# Mutations of a nanobody at a helix-and-loop surface of endolysin

The surface of endolysin covered by the nanobody combined helices, bearing aromatic, aliphatic and charged side chains, with neighbouring loops. All structures and binding outcomes described here came from computation, not from experiment.

Target sequence: MPVINTHQNIAAFLDMLAVSEGTANHPLTKNRGYDVIVTGLDGKPEIFTDYSDHPFAHGRPAKVFNRRGEKSTASGRYQQLYLFWPHYRKQLALPDFSPLSQDRLAIQLIRERGALDDIRAGRIERAISRCRNIWASLPGAGYGQREHSLEKLVTVWRTAGGVPA

Starting nanobody (VHH) sequence: QVQLVESGGGLVQAGGSLRLSCGASGTDLYFPIMGWYRQASGKQRELVASIVGEGYTDYADSVKGRFTISRDNAKNTVYLQMNSLKPEDTAVYYCKALAYRRRTSAEYWGQGTQVTVSS

This is the structural model for those sequences.
């Protein structure tokens, strides 16, 4: 369950994203996935404790996550990347990388994909399709990573309190 | 292969206008952040304007009120409307776009387009 007070269908979508990104059931999380750092090739899970800024803002080395040597800074419940963080922090006037700030950023990204109205109306399959370019774990993203089935994610959303159209 | 293609540069008299455009080809990636940078001869490349998401914009002080950045997300295209041009706006203008790519990000630059403002 996200910490933001928002529409029930949006809150359920955020819960679905946390399941899809593997943060909701992360083995080390102390805070519903809000403290999760991306797992690299070494397979060792990691969390952070300082929510004052994005965990990669102050010299933490990015995590090598594939055999091509590509690196990630994905952090928090929705696996948000550091490269975009200063821009969205300014746009949304976020004071920190707290659970509330993470929720607000995720909702902004959903809005940018045009998916908020779909979510409110319960058109969840369309909303998932619109958001797959942001969250690689969503079905049809095409990044070569393990993807959840669309039906599984819709079920997670409904179980989390989502009301279909 | 992702490529950014700028157009709209050229020679214009002071006080005139130009509209630059930059389209991303070879991809259906989403670019949360797009922007324009410029580099005058002998100077460092500087931010001119950026646009985040649906339209949060930021401008260099030297261009505020004269330049307007906008985007067409359906076409992955960013525009720079340049009005009231001055000789000091003369530079090579570069498009920049930032994209999600798997659990990482990618930064893309165009090859640049020359803008020359004569007095």
């Amino acid at each position: 369950m996200p910490v933001i007070n928002t529409h029930q269908n949006i809150a359920a979508f955020l819960d679905m994203l946390a399941v899809s990104e593997g943060t909701a059931n992360h083995p080390l999380t102390k805070n519903r996935g809000y403290d999760v750092i991306v797992t690299g090739l070494d397979g060792k899970p990691e969390i952070f404790t300082d929510y004052s800024d994005h965990p990669f803002a102050h010299g933490r080395p990015a995590k090598v996550f594939n055999r091509r040597g590509e690196k990630s800074t994905a952090s928090g419940r929705y696996q948000q990347l550091y490269l975009f963080w200063p821009h969205y922090r300014k746009q949304l006037a976020l004071p920190d990388f707290s659970p509330l700030s993470q929720d607000r950023l995720a909702i902004q990204l959903i809005r940018e994909r045009g998916a908020l109205d779909d979510i409110r109306a319960g058109r969840i399959e369309r909303a998932i399709s619109r958001c797959r370019n942001i969250w690689a774990s969503l079905p049809g993203a095409g990044y070569g990573q393990r993807e959840h089935s669309l039906e599984k994610l819709v079920t997670v959303w409904r179980t989390a309190g989502g009301v279909p159209a | 292969q992702v490529q950014l293609v700028e157009s709209g540069g050229g020679l214009v008299q002071a006080g005139g206008s130009l509209r630059l455009s930059c389209g991303a080809s070879g991809t259906d990636l989403y670019f949360p952040i797009m922007g324009w940078y410029r580099q005058a001869s002998g100077k460092q490349r500087e931010l001119v304007a950026s646009i985040v998401g649906e339209g949060y914009t930021d401008y260099a002080d030297s261009v505020k009120g004269r330049f307007t950045i906008s985007r067409d997300n359906a076409k992955n295209t960013v525009y720079l409307q340049m009005n009231s041009l001055k000789p000091e706006d003369t530079a090579v203008y570069y498009c920049k776009a930032l994209a999600y790519r798997r659990r990482t990000s990618a930064e893309y630059w165009g090859q640049g387009t020359q803008v020359t403002v004569s007095s």

Residues were numbered sequentially along each chain, not by an antibody scheme. In the starting model, the binder's CDR1 lay against target F84, H87, Y88, E112, R113, N133 and I134. CDR2 met target Y88, K90, Q91 and E112, while CDR3 ran from target L81, L83 and F84 to the loop bearing F65, K71 and S72. Every mutation was in the binder, and each candidate was built on and compared with the parent sequence, the best design up to that point.

## 1. Y30F/Y56T

The Y30F/Y56T variant was predicted to be about as able to bind the target as the parent sequence. In CDR1, F30 lost the hydrogen bond to target E112 but packed against E112, R113 and I134. In CDR2, T56 still met target Q91. The tyrosine hydroxyl at position 30 therefore appeared dispensable.

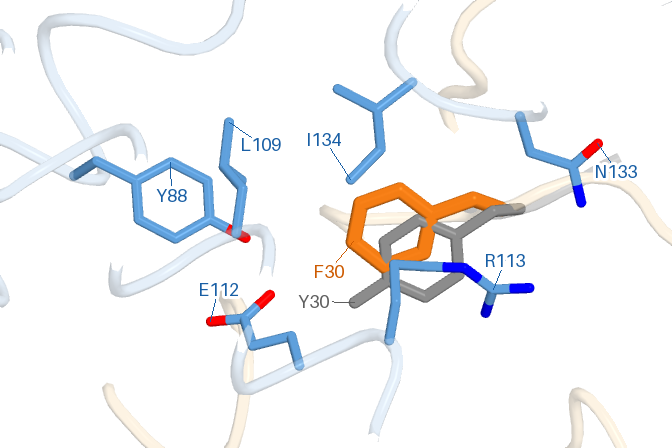
Y30F near target E112, R113 and I134, with the old side chain in gray, the new one in orange and target residues in blue. These views use one predicted model apiece and draw its polar contacts as dashes; some don't hold up in repeat predictions, and the text doesn't count them.

## 2. L98E/A99F

With L98E/A99F in CDR3, modelled affinity held steady. L98 had rested on target L83 and F84, whereas E98 only grazed them, and F99 remained as marginal to F84 as alanine had been. Elsewhere, binder R103 gained contact with target V38. The leucine's packing seemed to contribute little, and neither mutation was retained.

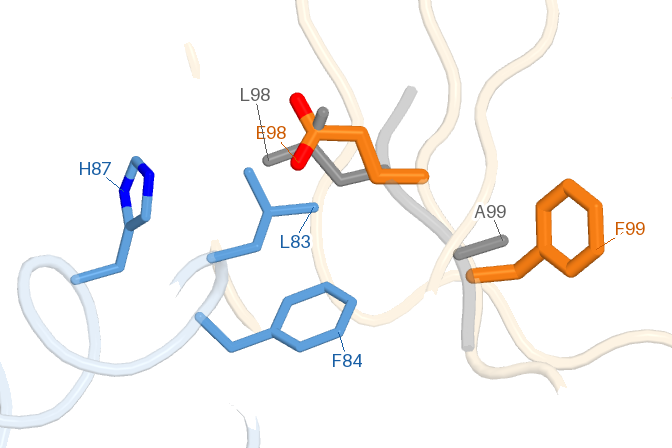
L98E/A99F beside target L83, F84 and H87.

## 3. L98A

For L98A, the computed result was a gain in binding over the parent sequence. Alanine kept the contact with target F84 and gave up that with L83. Reduced contact did not itself explain the gain, but a smaller side chain may have let CDR3 settle more easily against the helix. L98A was carried forward.

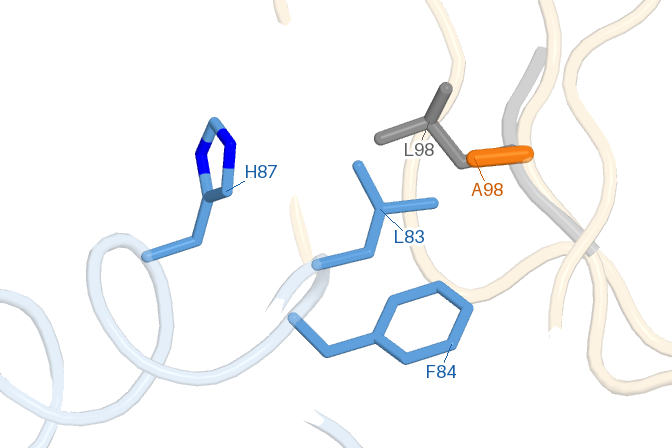
L98A beside target L83, F84 and H87.

## 4. S105L

The S105L mutation reduced predicted affinity. Leucine lay against target L83 and F84, as serine had, but nearby CDR3 contacts shifted. Binder T104 lost its hydrogen bond to the target K71 backbone, while R103 gained a salt bridge and hydrogen bond with target E21 and packing on A74. The bulkier side chain may have displaced the loop at a cost these gains did not repay.

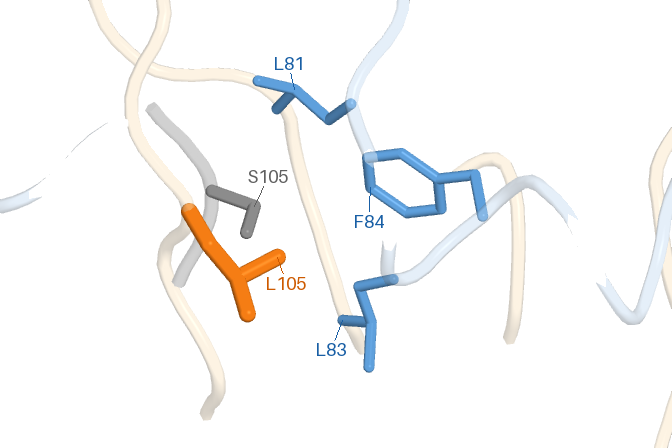
S105L near target L81, L83 and F84.

## 5. Y56N/D58N

Relative to the parent sequence, Y56N/D58N seemed to leave modelled complex formation unaffected. Y56 had packed against target K90 and Q91, and N56 retained only Q91. Neutralizing D58 reduced its salt bridge with target K90 to a glancing contact, suggesting that this charge pair was not essential.

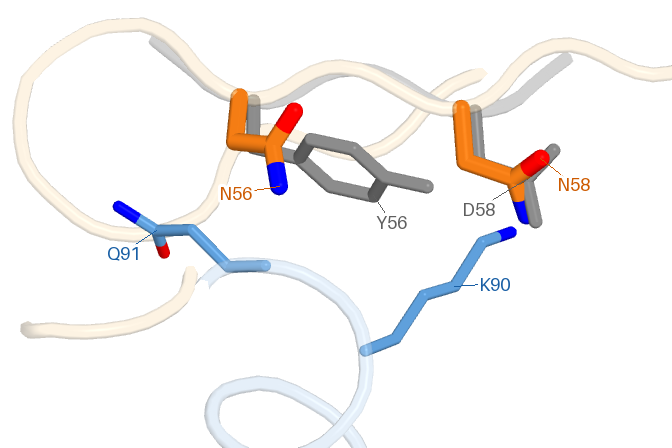
Y56N/D58N opposite target K90 and Q91.

## 6. A98P

The A98P variant was expected to bind less tightly than the parent sequence. Proline reached target L83 as well as F84, while binder S105 lost contact with L83. Because proline restricts backbone geometry and lacks an amide hydrogen, it may have distorted the base of CDR3.

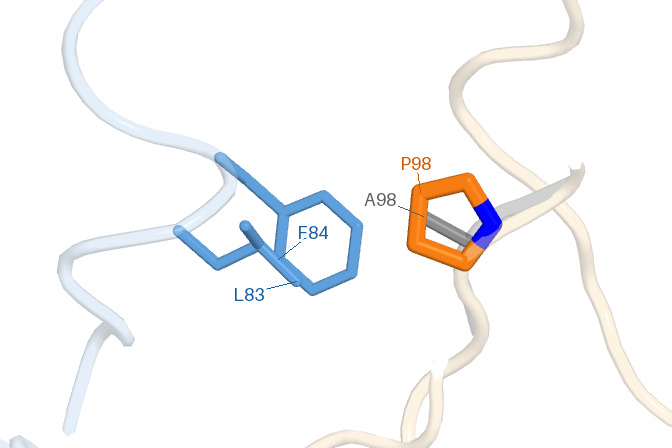
A98P beside target L83 and F84.

## 7. D58E/R102G

The D58E/R102G variant was predicted to be better able to bind the target. E58 preserved the salt bridge with target K90. In CDR3, R102 had sat close to the likewise positive target R68, whereas G102 merely brushed target L81, A136, Y143 and Q145. Relief of charge repulsion was a plausible cause, although neither mutation was tested alone. Both entered the parent sequence.

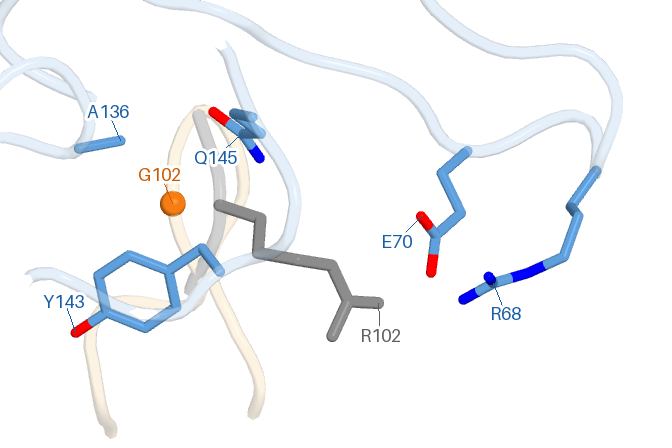
R102G near target R68, E70, A136, Y143 and Q145.

## 8. Y100L

When Y100L was introduced, computed affinity stayed level. Leucine occupied the same hydrophobic patch of target L81, F84 and I134, so an aromatic ring appeared unnecessary. Changes elsewhere may have offset one another: binder D28 and R101 formed salt bridges with target R132 and E70, respectively, while binder Y30, T104 and S105 lost contacts. Y100 was kept.

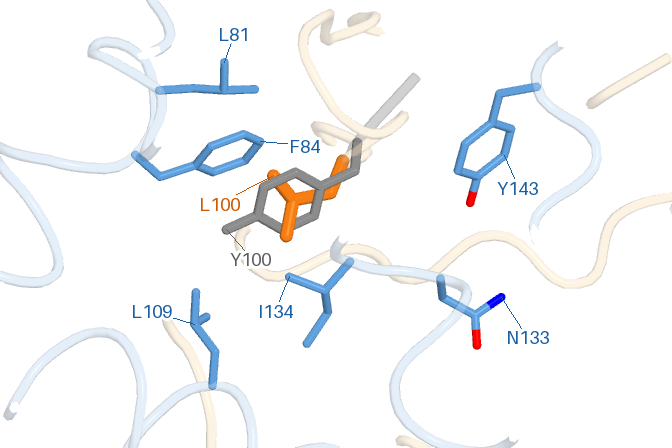
Y100L among target L81, F84 and I134.

## 9. S105D

Modelled binding of S105D was on a par with the parent sequence. Aspartate lay against target L83 and F84, as serine had. Together with the leucine result, this suggested that a short polar side chain fitted here, even a charged one, despite the hydrophobic neighbours.

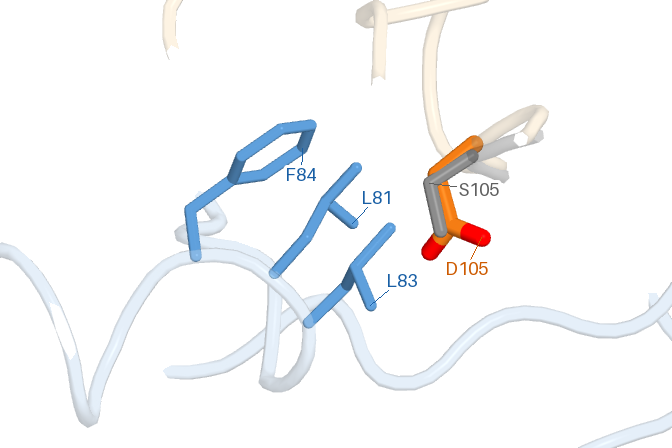
S105D near target L81, L83 and F84.

## 10. L29I

The L29I mutation was neutral with respect to predicted affinity. In CDR1, L29 had only skimmed target N133 and Y143, and I29 made no persistent target contact. Binder Y30 and T104 lost their packing on target I134 and F65, respectively, without evident cost. Position 29 appeared peripheral.

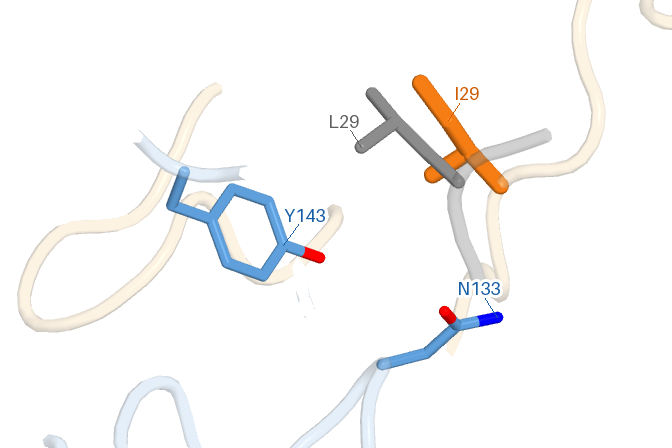
L29I near target N133 and Y143.

## 11. Y30E

Relative to the parent sequence, Y30E seemed to disfavor complex formation in the model. Glutamate formed a salt bridge with target R113 but gave up the ring's packing on E112, R113 and I134 and the hydrogen bond to E112. Binder D28 also lost its hydrogen bond to target N133, and P32 its contact with Y88, while CDR3 contacts shifted. Since phenylalanine had been tolerated, the ring probably helped seat CDR1, and a carboxylate near target E112 may also have been repelled.

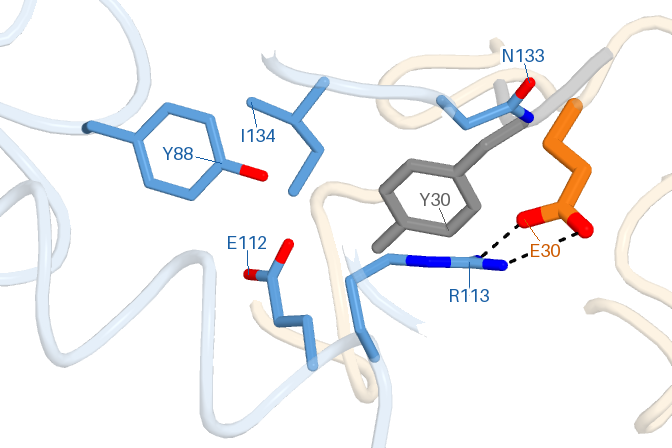
Y30E near target Y88, E112, R113, N133 and I134.

## 12. E54R

The E54R variant was expected to bind about as well as the parent sequence. In CDR2, E54 had packed against target R111 and E112, whereas R54 packed on E112 and hydrogen-bonded to its backbone. With both charges present on this stretch of helix, either charge on the binder could apparently be accommodated.

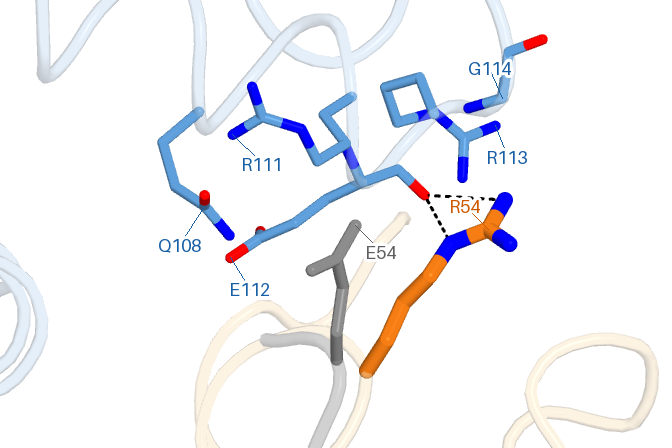
E54R near target Q108, R111, E112 and R113.

## 13. V52L

V52L was predicted to leave the binder better able to bind the target. Valine had packed against target H87 and Y88, and the longer leucine extended this CDR2 contact to Q91. Binder E54 also gained a hydrogen bond to target Q108. Fuller coverage of the helix face probably contributed, and V52L was carried forward.

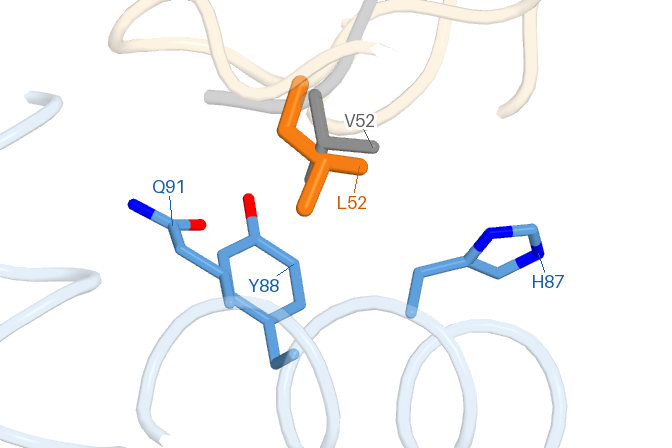
V52L against target H87, Y88 and Q91.

## 14. E58D/R101M

With E58D/R101M, modelled affinity was essentially unchanged. D58 kept the salt bridge to target K90. In CDR3, R101 had been at the fringe of target E70, Y143 and Q145, whereas M101 packed on Y143. Binder R103 lost its salt bridge and hydrogen bond with target E21, possibly cancelling any benefit. The tolerance of aspartate hinted that R102G had driven the gain in candidate 7.

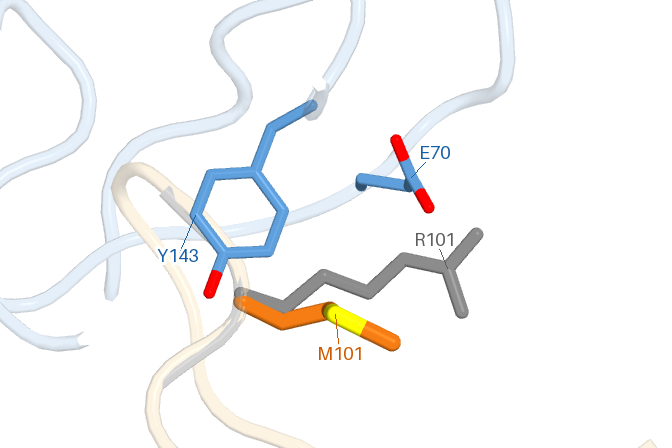
R101M near target E70 and Y143.

## 15. E58Y

For E58Y, the computed result was parity in binding with the parent sequence. Tyrosine replaced the salt bridge to target K90 with only a light touch, and binder R103 gained contact with target Q79. As with asparagine, the charge at position 58 seemed expendable.

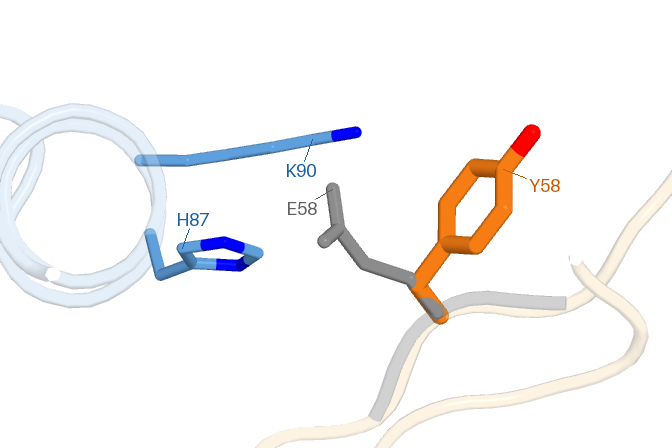
E58Y near target H87 and K90.

## 16. R103Y/S105D

The R103Y/S105D pair had no appreciable effect on predicted affinity. Y103 lost the arginine's salt bridge with target E21, its hydrogen bonds to E21 and Q145, and its contact with A74. It kept the backbone hydrogen bond to target S72 and packed against E21, F65, A136 and Q145, which may have compensated. D105 again lay on target L83 and F84. Neither mutation was retained.

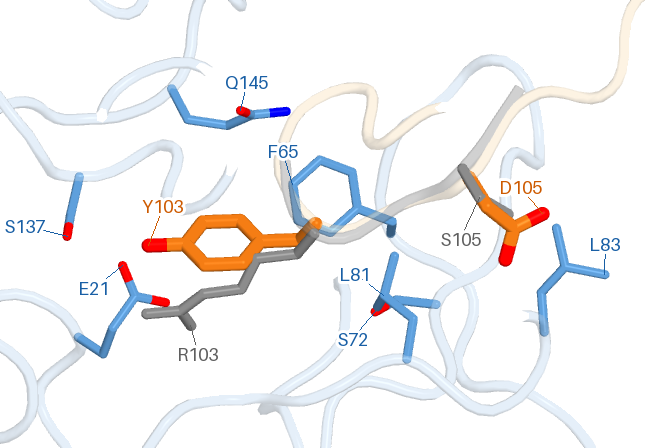
R103Y/S105D near target E21, F65, S72, L83 and Q145.

## Final design and preferences of the target

The best design was candidate 13, which carried V52L/D58E/L98A/R102G. It was predicted to bind far better than the starting nanobody, and its interface was modelled with confidence.

Final sequence: QVQLVESGGGLVQAGGSLRLSCGASGTDLYFPIMGWYRQASGKQRELVASILGEGYTEYADSVKGRFTISRDNAKNTVYLQMNSLKPEDTAVYYCKAAAYRGRTSAEYWGQGTQVTVSS

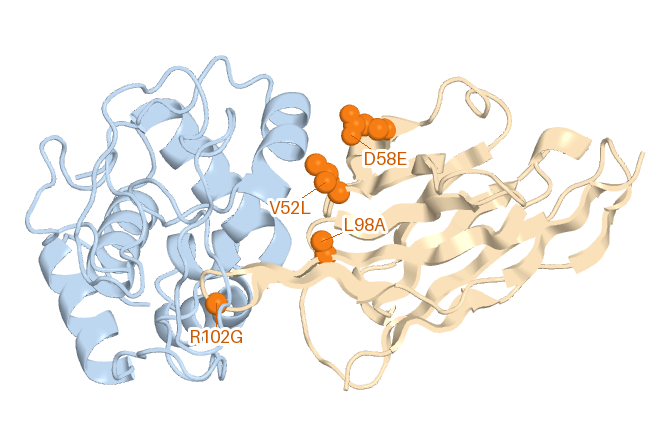
The final complex, with the target in pale blue, the binder in pale orange and side chains that differ from the start as orange spheres.

The modelled interface centred on target F84, contacted by binder P32, I33, A98, Y100 and S105. Around it, the predictions favored an aromatic ring at binder position 30 against target E112, R113 and I134, and leucine over valine at 52 against target H87, Y88 and Q91. They favored alanine at 98 and accepted tyrosine or leucine at 100, and serine or aspartate at 105. Glycine at 102, adopted together with E58, removed a positive charge from beside target R68.

Binder position 103 tied CDR3 to the target loops through a backbone hydrogen bond to S72 and packing on F65, with either arginine or tyrosine. Binder positions 54, 56 and 58 tolerated varied chemistry, and salt bridges did not reliably improve predicted binding. The predictions argued against glutamate at 30, proline at 98, leucine at 105 and, less directly, a positive charge at 102.